Side chains at the interface of a minibinder and a globin

The starting design was an 80-residue minibinder, modelled with its first helix lying against a globin domain-containing protein from Rhabditina.

Target sequence: MGALLDRLRGRPRIQPVRIREVWNSCIVSQQEYFHKVLLNVIRRNEGMRDIFMASRSHAQNDEERDFVLGQLANRITGWFGCLIMEDVISNISEFRHSCYTMGQQHAAYSKEPFKIVYWDEFMVAMIEELEEIGGVSKEDLKAWQTFLHIICEHILSGYQEARATMRTV

Starting binder sequence: GRIDATPEESPEVLEHKRRKFLFRYGDDPSDDAREILEAFRVFRADPEAGIAFLQSDDALDEDGLFNPIALLAAYRRLRA

Backbone model:
């Protein structure tokens, strides 16, 4: 049995102390973190730009764009902040439910073609930005990669369940 | 556990799971890793086979996470 298959049989674990240390020292302390992540994502992916900017489709300049993305960045920061609170991150049922609910909420994007892979692109951009900041250890980056992996899986579960339910109506 | 998806949705779901596999294991050079990536490619290209796997009880583990070992096993049965 190969080493990879052994790793796959081991269940990924959230490491709350490492997650919160990075959150407090690198993400929350740098109020521009999610704004930079969003800028990088919309530069790379026109579909994601269309979704994130849809409520401000008339944005004509950098100031209007930055305002719209700033509001979204604040909402994302708030959501992650709630997820990272000790009574949620250390309680697997509450953690999974929060991620699942986020996915369910996104199932209603029927007018704009929302793609599941957008979750993956956002999570990759988050890790890239943590690497750009510097001072985040390899072990802390790996803990965040595992954390985001688990989040993304449960978001998708909620998304797909909600979509399946809508089809059986 | 199962993933509720349609055959039309199956390729996108499998692409997502492939990206998630690469996100955590993309630096693994083993033959098993290469075979898992080939399994993703094959099931993504065949929506009927892909959806049959996704809707099986083996698609998700007991923690609700995607099971690449089960995907590999299904792929090996398909090749046999």
């Amino acid at each position: 049995m190969g080493a990879l298959l052994d790793r796959l049989r081991g269940r990924p674990r959230i490491q709350p102390v490492r997650i919160r240390e990075v959150w407090n020292s690198c993400i929350v302390s740098q109020q521009e973190y999610f704004h930079k992540v969003l800028l990088n994502v919309i530069r790379r992916n026109e579909g994601m730009r269309d979704i994130f900017m849809a409520s401000r489709s008339h944005a004509q300049n950098d100031e209007e764009r930055d305002f719209v993305l700033g509001q979204l960045a604040n909402r994302i920061t708030g959501w992650f902040g709630c997820l990272i609170m000790e009574d949620v991150i250390s309680n697997i049922s509450e953690f999974r439910h929060s991620c699942y609910t986020m996915g369910q909420q996104h199932a209603a994007y029927s007018k704009e073609p929302f793609k599941i892979v957008y979750w993956d692109e956002f999570m990759v951009a988050m890790i890239e930005e943590l690497e750009e900041i510097g001072g985040v250890s390899k072990e802390d980056l790996k803990a965040w990669q595992t954390f985001l992996h688990i989040i993304c899986e449960h978001i998708l579960s909620g998304y797909q369940e909600a979509r399946a339910t809508m089809r059986t109506v | 556990g199962r993933i509720d998806a349609t055959p039309e949705e199956s390729p996108e779901v499998l692409e997502h799971k492939r990206r998630k596999f690469l996100f955590r294991y993309g630096d693994d050079p083993s033959d098993d890793a290469r075979e898992i990536l080939e399994a993703f490619r094959v099931f993504r290209a065949d929506p009927e086979a892909g959806i049959a796997f996704l809707q099986s009880d083996d698609a998700l583990d007991e923690d609700g996470l995607f099971n690449p070992i089960a995907l590999l096993a299904a792929y090996r049965r398909l090749r046999a």

The binder's first helix ran along the target surface around Ile116, Asp120 and His149. Its far end, together with nearby loops and the second and fourth helices, met the target's N-terminal region. Every structure, gain, loss and neutral effect described here was computed rather than measured. Each mutant was compared with the parent sequence, meaning the best design up to that point.

The first mutant combined E9S, E12V and D63F. Binder Glu9 had formed salt bridges with target Arg163 and Arg167, Glu12 had hydrogen-bonded to the backbone of target Ile116, and Asp63 had paired with target Arg11 and Arg96. The predicted hold on the target was far looser, and the parent stayed. No reliable binding arrangement emerged. Removing carboxylates from such polar surroundings was probably costly, though no single substitution could be blamed.

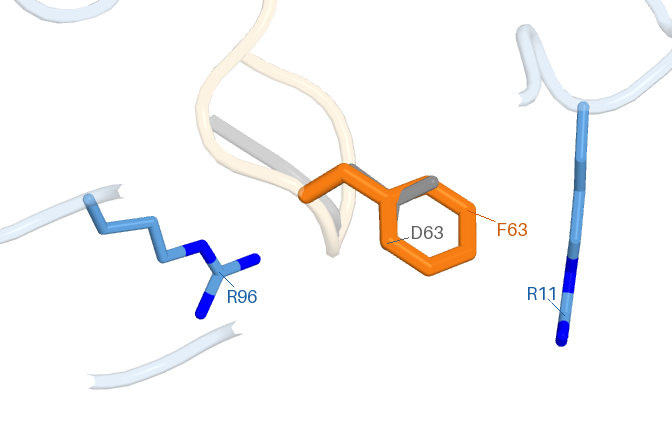
D63F beside target Arg11 and Arg96, with the old side chain gray, the new one orange and target residues blue. Here and below, any dashes link polar atoms that lie close in one sampled model; only those that persist from model to model count as bonds in the text.

Next came A5Y and K20R. Binder Ala5, in a loop, had grazed target Gln160, while Lys20, in the first helix, had contacted target His149 and Cys152 and paired with Glu153. The predicted affinity exceeded that of the parent, and both substitutions were carried forward. Tyr5 made only light contact, but Arg20 formed a salt bridge with target Asp120. Arginine's broad charged tip may suit a site between acidic residues, although its effect was not isolated.

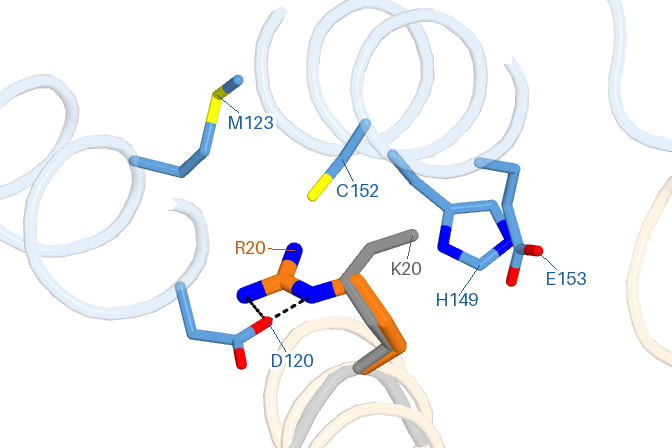
K20R among target Asp120, His149, Cys152 and Glu153.

R19F and Y25T both changed the first helix. Binder Arg19 had lain against target Val117 and Asp120 and paired with Glu121, and Tyr25 had rested on target Leu4, Arg7 and Leu8. In their presence, modelled binding appeared greatly diminished, so neither was kept. The complex could not be modelled with confidence. Phenylalanine cannot form a salt bridge, and threonine covers much less surface than tyrosine, so either could have been responsible.

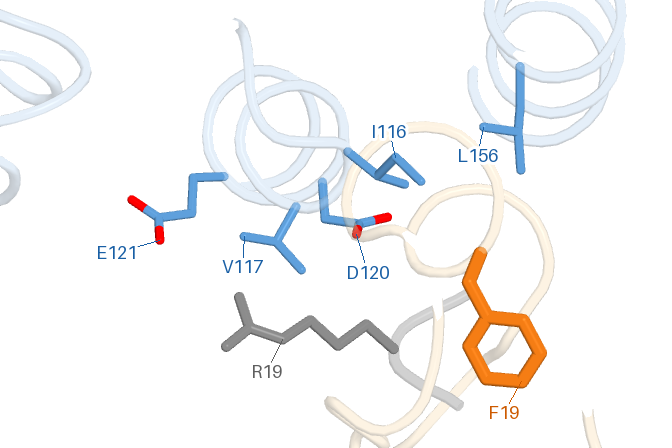
R19F, overlaid on the parent's pose, near target Val117, Asp120 and Glu121.

Another mutant carried D4N, L65F and I69T. Binder Asp4 had made a backbone hydrogen bond with target Arg167, loop residue Leu65 had touched target Pro12, Ile150, Glu153 and His154, and Ile69 in the fourth helix had met target Leu8 and Arg9. The set was a predicted loss for binding and was dropped. Asn4 kept the hydrogen bond, but Phe65 lost target Glu153 and Thr69 only brushed target Leu5 and Leu8. Poorer packing was a plausible cause, as was the loss of binder Asp63's salt bridge with target Arg96.

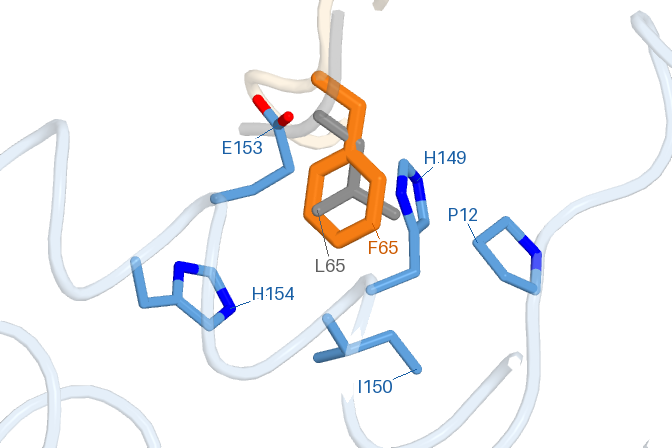
L65F beside target Pro12, Ile150, Glu153 and His154.

H16S was tested alone. Binder His16, midway along the first helix, had touched target Ile116, Cys152 and Leu156 and hydrogen-bonded to Asp120. Compared with the parent, H16S was predicted to enhance affinity greatly, and this mutant became the parent sequence. Ser16 kept the hydrogen bond and the contact with target Ile116 while giving up Cys152 and Leu156. The ring may have crowded a site where a small hydroxyl could do the same polar job.

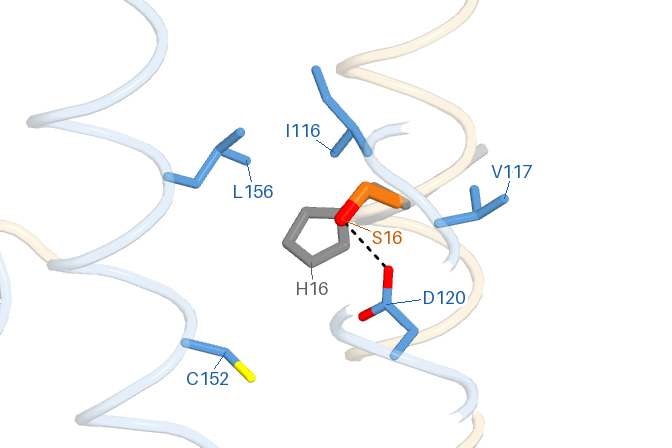
H16S among target Ile116, Asp120, Cys152 and Leu156.

D32E lengthened an acidic side chain in the binder's second helix that had rested on target Leu5. The computed hold was neither noticeably tighter nor looser, and Asp32 was retained. Glu32 touched the same leucine, so the extra methylene apparently added little.

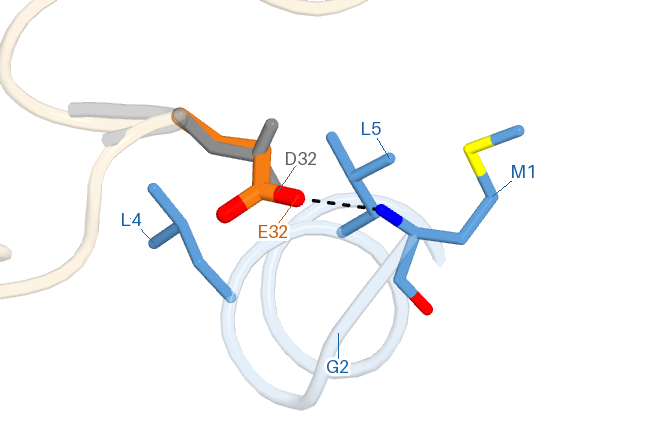
D32E near target Leu4 and Leu5.

P7A and D27E altered binder loop residues that had made no consistent contact with the target. The predicted affinity roughly equalled that of the parent, which remained in place. Ala7 still had no lasting partner, whereas Glu27 reached target Arg7. A new salt bridge need not pay, perhaps because water competes well for charges in an exposed loop.

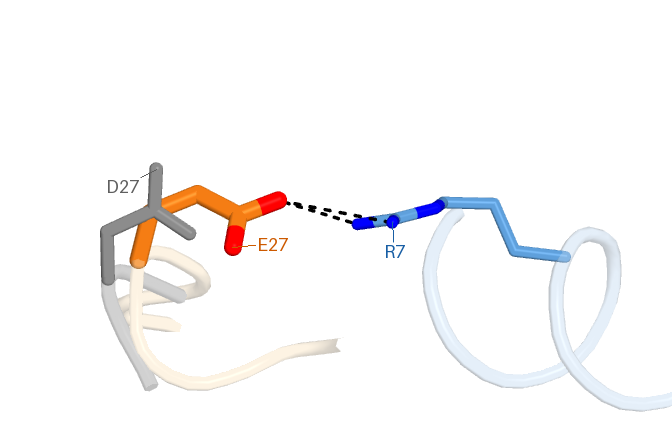
D27E with target Arg7.

E15W replaced a glutamate in the binder's first helix that had leaned on target Val117. With tryptophan present, predicted binding appeared sharply diminished, and the substitution was discarded. No dependable complex was obtained. Although valine is hydrophobic, there may have been too little room beside it for a rigid indole.

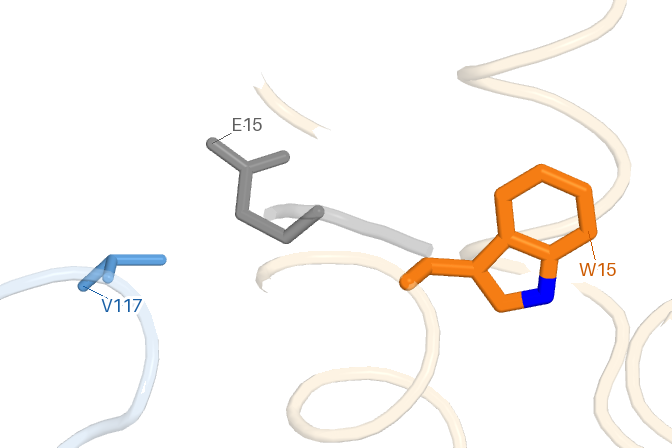
E15W, overlaid on the parent's pose, beside target Val117.

Y5L was paired with S16H. Binder Tyr5 had by then settled against target Gln160, and Ser16 had touched target Ile116 and hydrogen-bonded to Asp120. The pair was a computed loss for binding and was not adopted. Leu5 made only glancing contact with the target. His16 regained target Leu156, but binder Val13 and Glu15 lost their contacts with target Gln160 and Val117, respectively. This fitted the idea that histidine hindered the seating of the helix, though Y5L may have contributed.

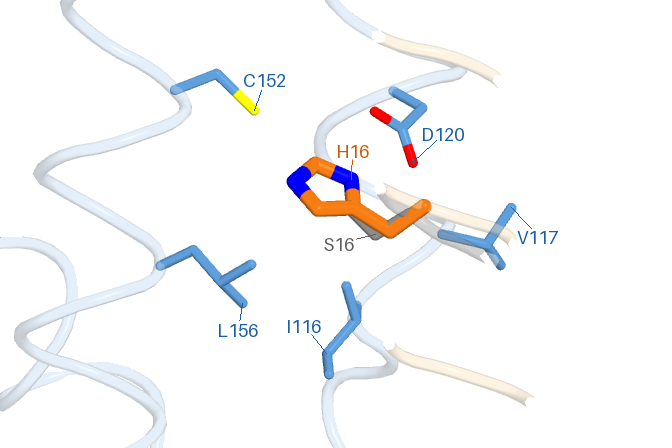
S16H among target Ile116, Val117, Asp120 and Leu156.

R20D and I69Q followed. Binder Arg20 had been bridging target Asp120 and Glu153, and Ile69 had lain against target Leu8 and Arg9. Relative to the parent, the pair was predicted to reduce affinity greatly, and it was set aside. The mutant could not be placed reliably. Aspartate between acidic residues would be expected to turn attraction into repulsion, and glutamine may also have weakened the hydrophobic contact.

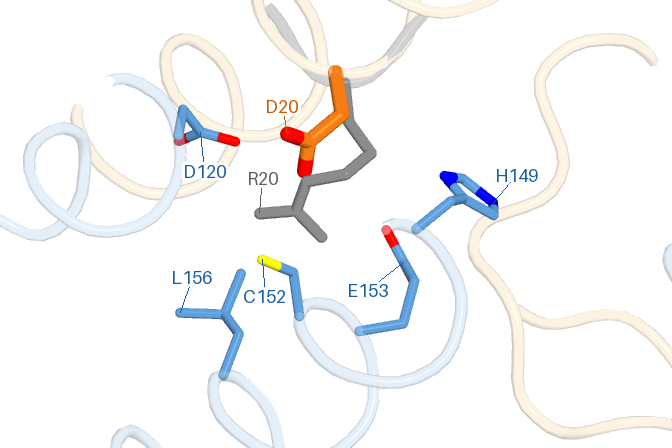
R20D, overlaid on the parent's pose, with target Asp120, His149, Cys152 and Glu153.

Y25N, on its own, replaced the binder ring that had covered target Leu4, Arg7 and Leu8. The predicted hold became far looser, and Tyr25 stayed. There was no trustworthy model of the complex. A short polar amide probably could not cover the leucines, which suggested that Y25T had also contributed to the earlier loss.

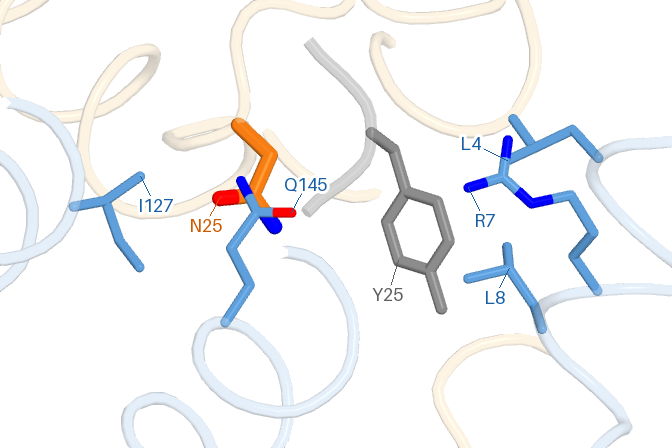
Y25N, overlaid on the parent's pose, near target Leu4, Arg7 and Leu8.

P7A was then combined with E62A and P68Y. Binder Pro7 had lacked a steady partner, loop residue Glu62 had paired with target Arg11, and Pro68 in the fourth helix had sat on target Leu8. The computed affinity trailed far behind that of the parent, which was kept. The binding geometry was left uncertain. Since P7A had been tolerated alongside D27E, likelier causes were the missing charge or a tyrosine too bulky for proline's place.

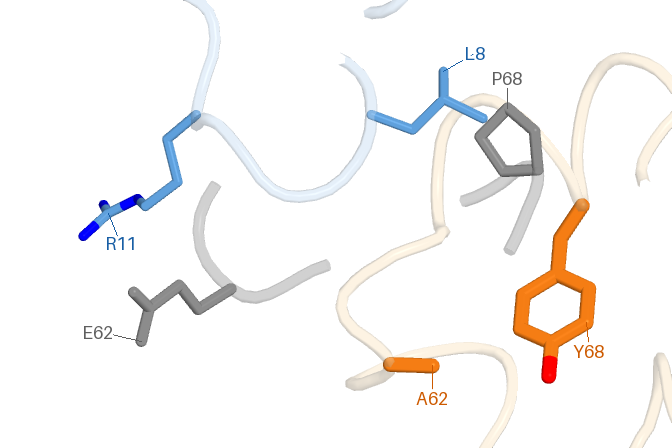
E62A and P68Y, overlaid on the parent's pose, with target Leu8 and Arg11.

G1R, R24M and E62D came together. Binder Gly1 had made no lasting contact, Arg24 in the first helix had touched target Pro12 and His149, and Glu62 had paired with target Arg11. In their presence, predicted binding appeared enhanced, and all three entered the parent sequence. Met24 lay against target Thr146 and His149, and binder Asp27 gained a salt bridge with target Arg7. Neither Arg1 nor Asp62 held a steady contact, so Glu62's salt bridge was apparently dispensable here. Uncharged, flexible methionine may have fitted better than arginine, but the credit could not be assigned.

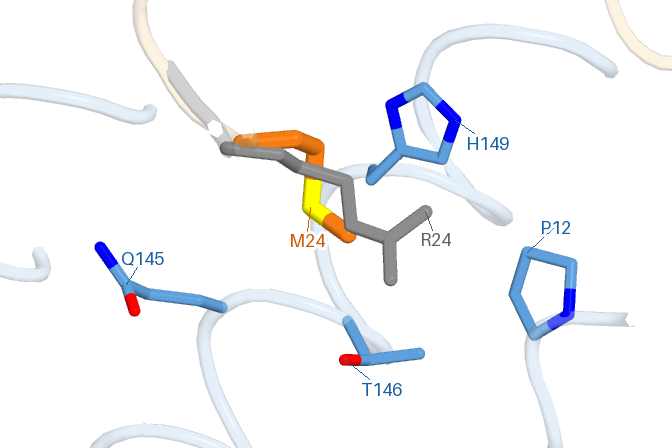
R24M near target Pro12, Thr146 and His149.

A further mutant carried E12T, Y25K and D32W. Binder Glu12 had touched target Lys115 and hydrogen-bonded to the backbone of Ile116, Tyr25 had covered target Leu4, Arg7 and Leu8, and Asp32 had met target Leu5. The combination was a large predicted loss for binding and was rejected. Thr12 only touched target Ile116, without the hydrogen bond, Lys25 had no stable contact, and Trp32 lay on target Leu8. Given the Y25N result, losing the tyrosine probably mattered.

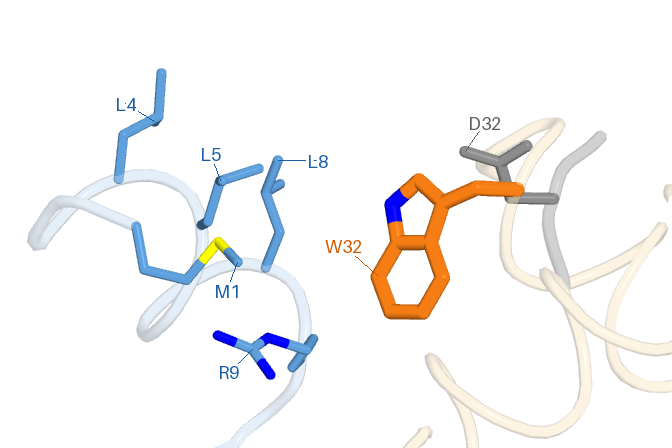
D32W near target Leu4, Leu5, Leu8 and Arg9.

E9Q and D63E changed binder residues that had formed salt bridges, Glu9 with target Arg167 and Asp63 with target Arg11 and Arg96. Compared with the parent, they were predicted to reduce affinity, and neither was kept. Glu63 preserved its pairings, whereas Gln9 only skimmed target Arg167, with which binder Thr6 also lost contact. Neutralizing Glu9 was the likelier cause, though it was not tested alone.

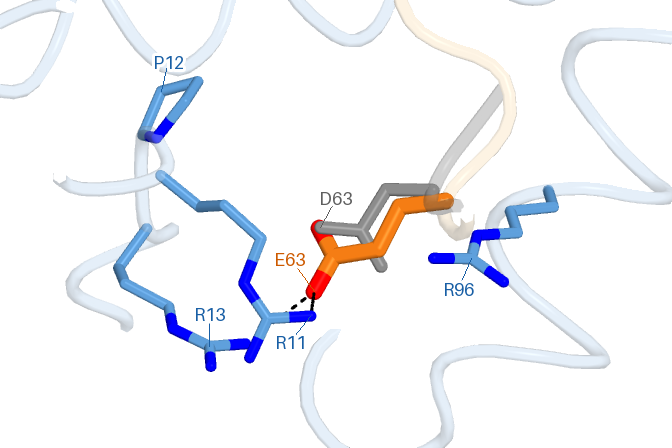
D63E with target Arg11 and Arg96.

The best design overall carried G1R, A5Y, H16S, K20R, R24M and E62D. Its interface was modelled with confidence, and its predicted binding was far better than that of the starting design.

Final binder sequence: RRIDYTPEESPEVLESKRRRFLFMYGDDPSDDAREILEAFRVFRADPEAGIAFLQSDDALDDDGLFNPIALLAAYRRLRA

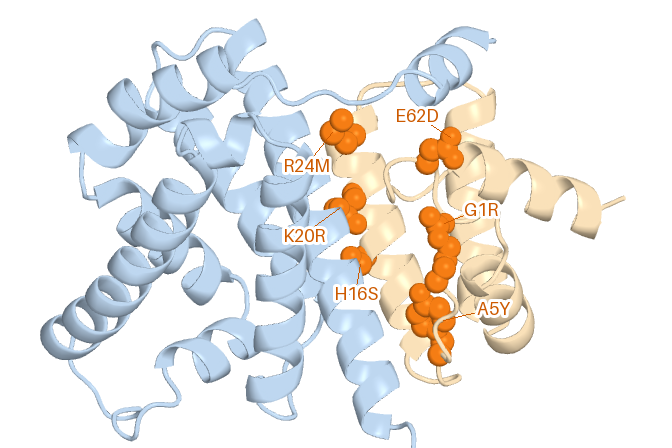
The final complex, with the target pale blue, the binder pale orange and side chains that differ from the start as orange spheres.

For this target, the predictions favored a binder helix with a small hydrogen-bonding residue at position 16, facing target Asp120, and an aromatic ring at 25, covering target Leu4 and Leu8. Both preferences came from single substitutions. Combined substitutions pointed less firmly to arginine at binder position 20, between target Asp120 and Glu153, and methionine at 24, against target His149. They also supported keeping the binder's Arg19 opposite target Glu121, its Glu12 at the backbone of target Ile116, and its acidic residues at 9 and 63 opposite target arginines.

Binder Phe23, never varied, lay against target Met123, Val124, Ile127 and Leu148, while binder Leu65, Pro68 and Ile69 supplied further nonpolar packing. The predictions argued against tryptophan at binder position 15, histidine at 16 and a short polar residue at 25, and more tentatively against a negative charge at 20 or a large ring at 68.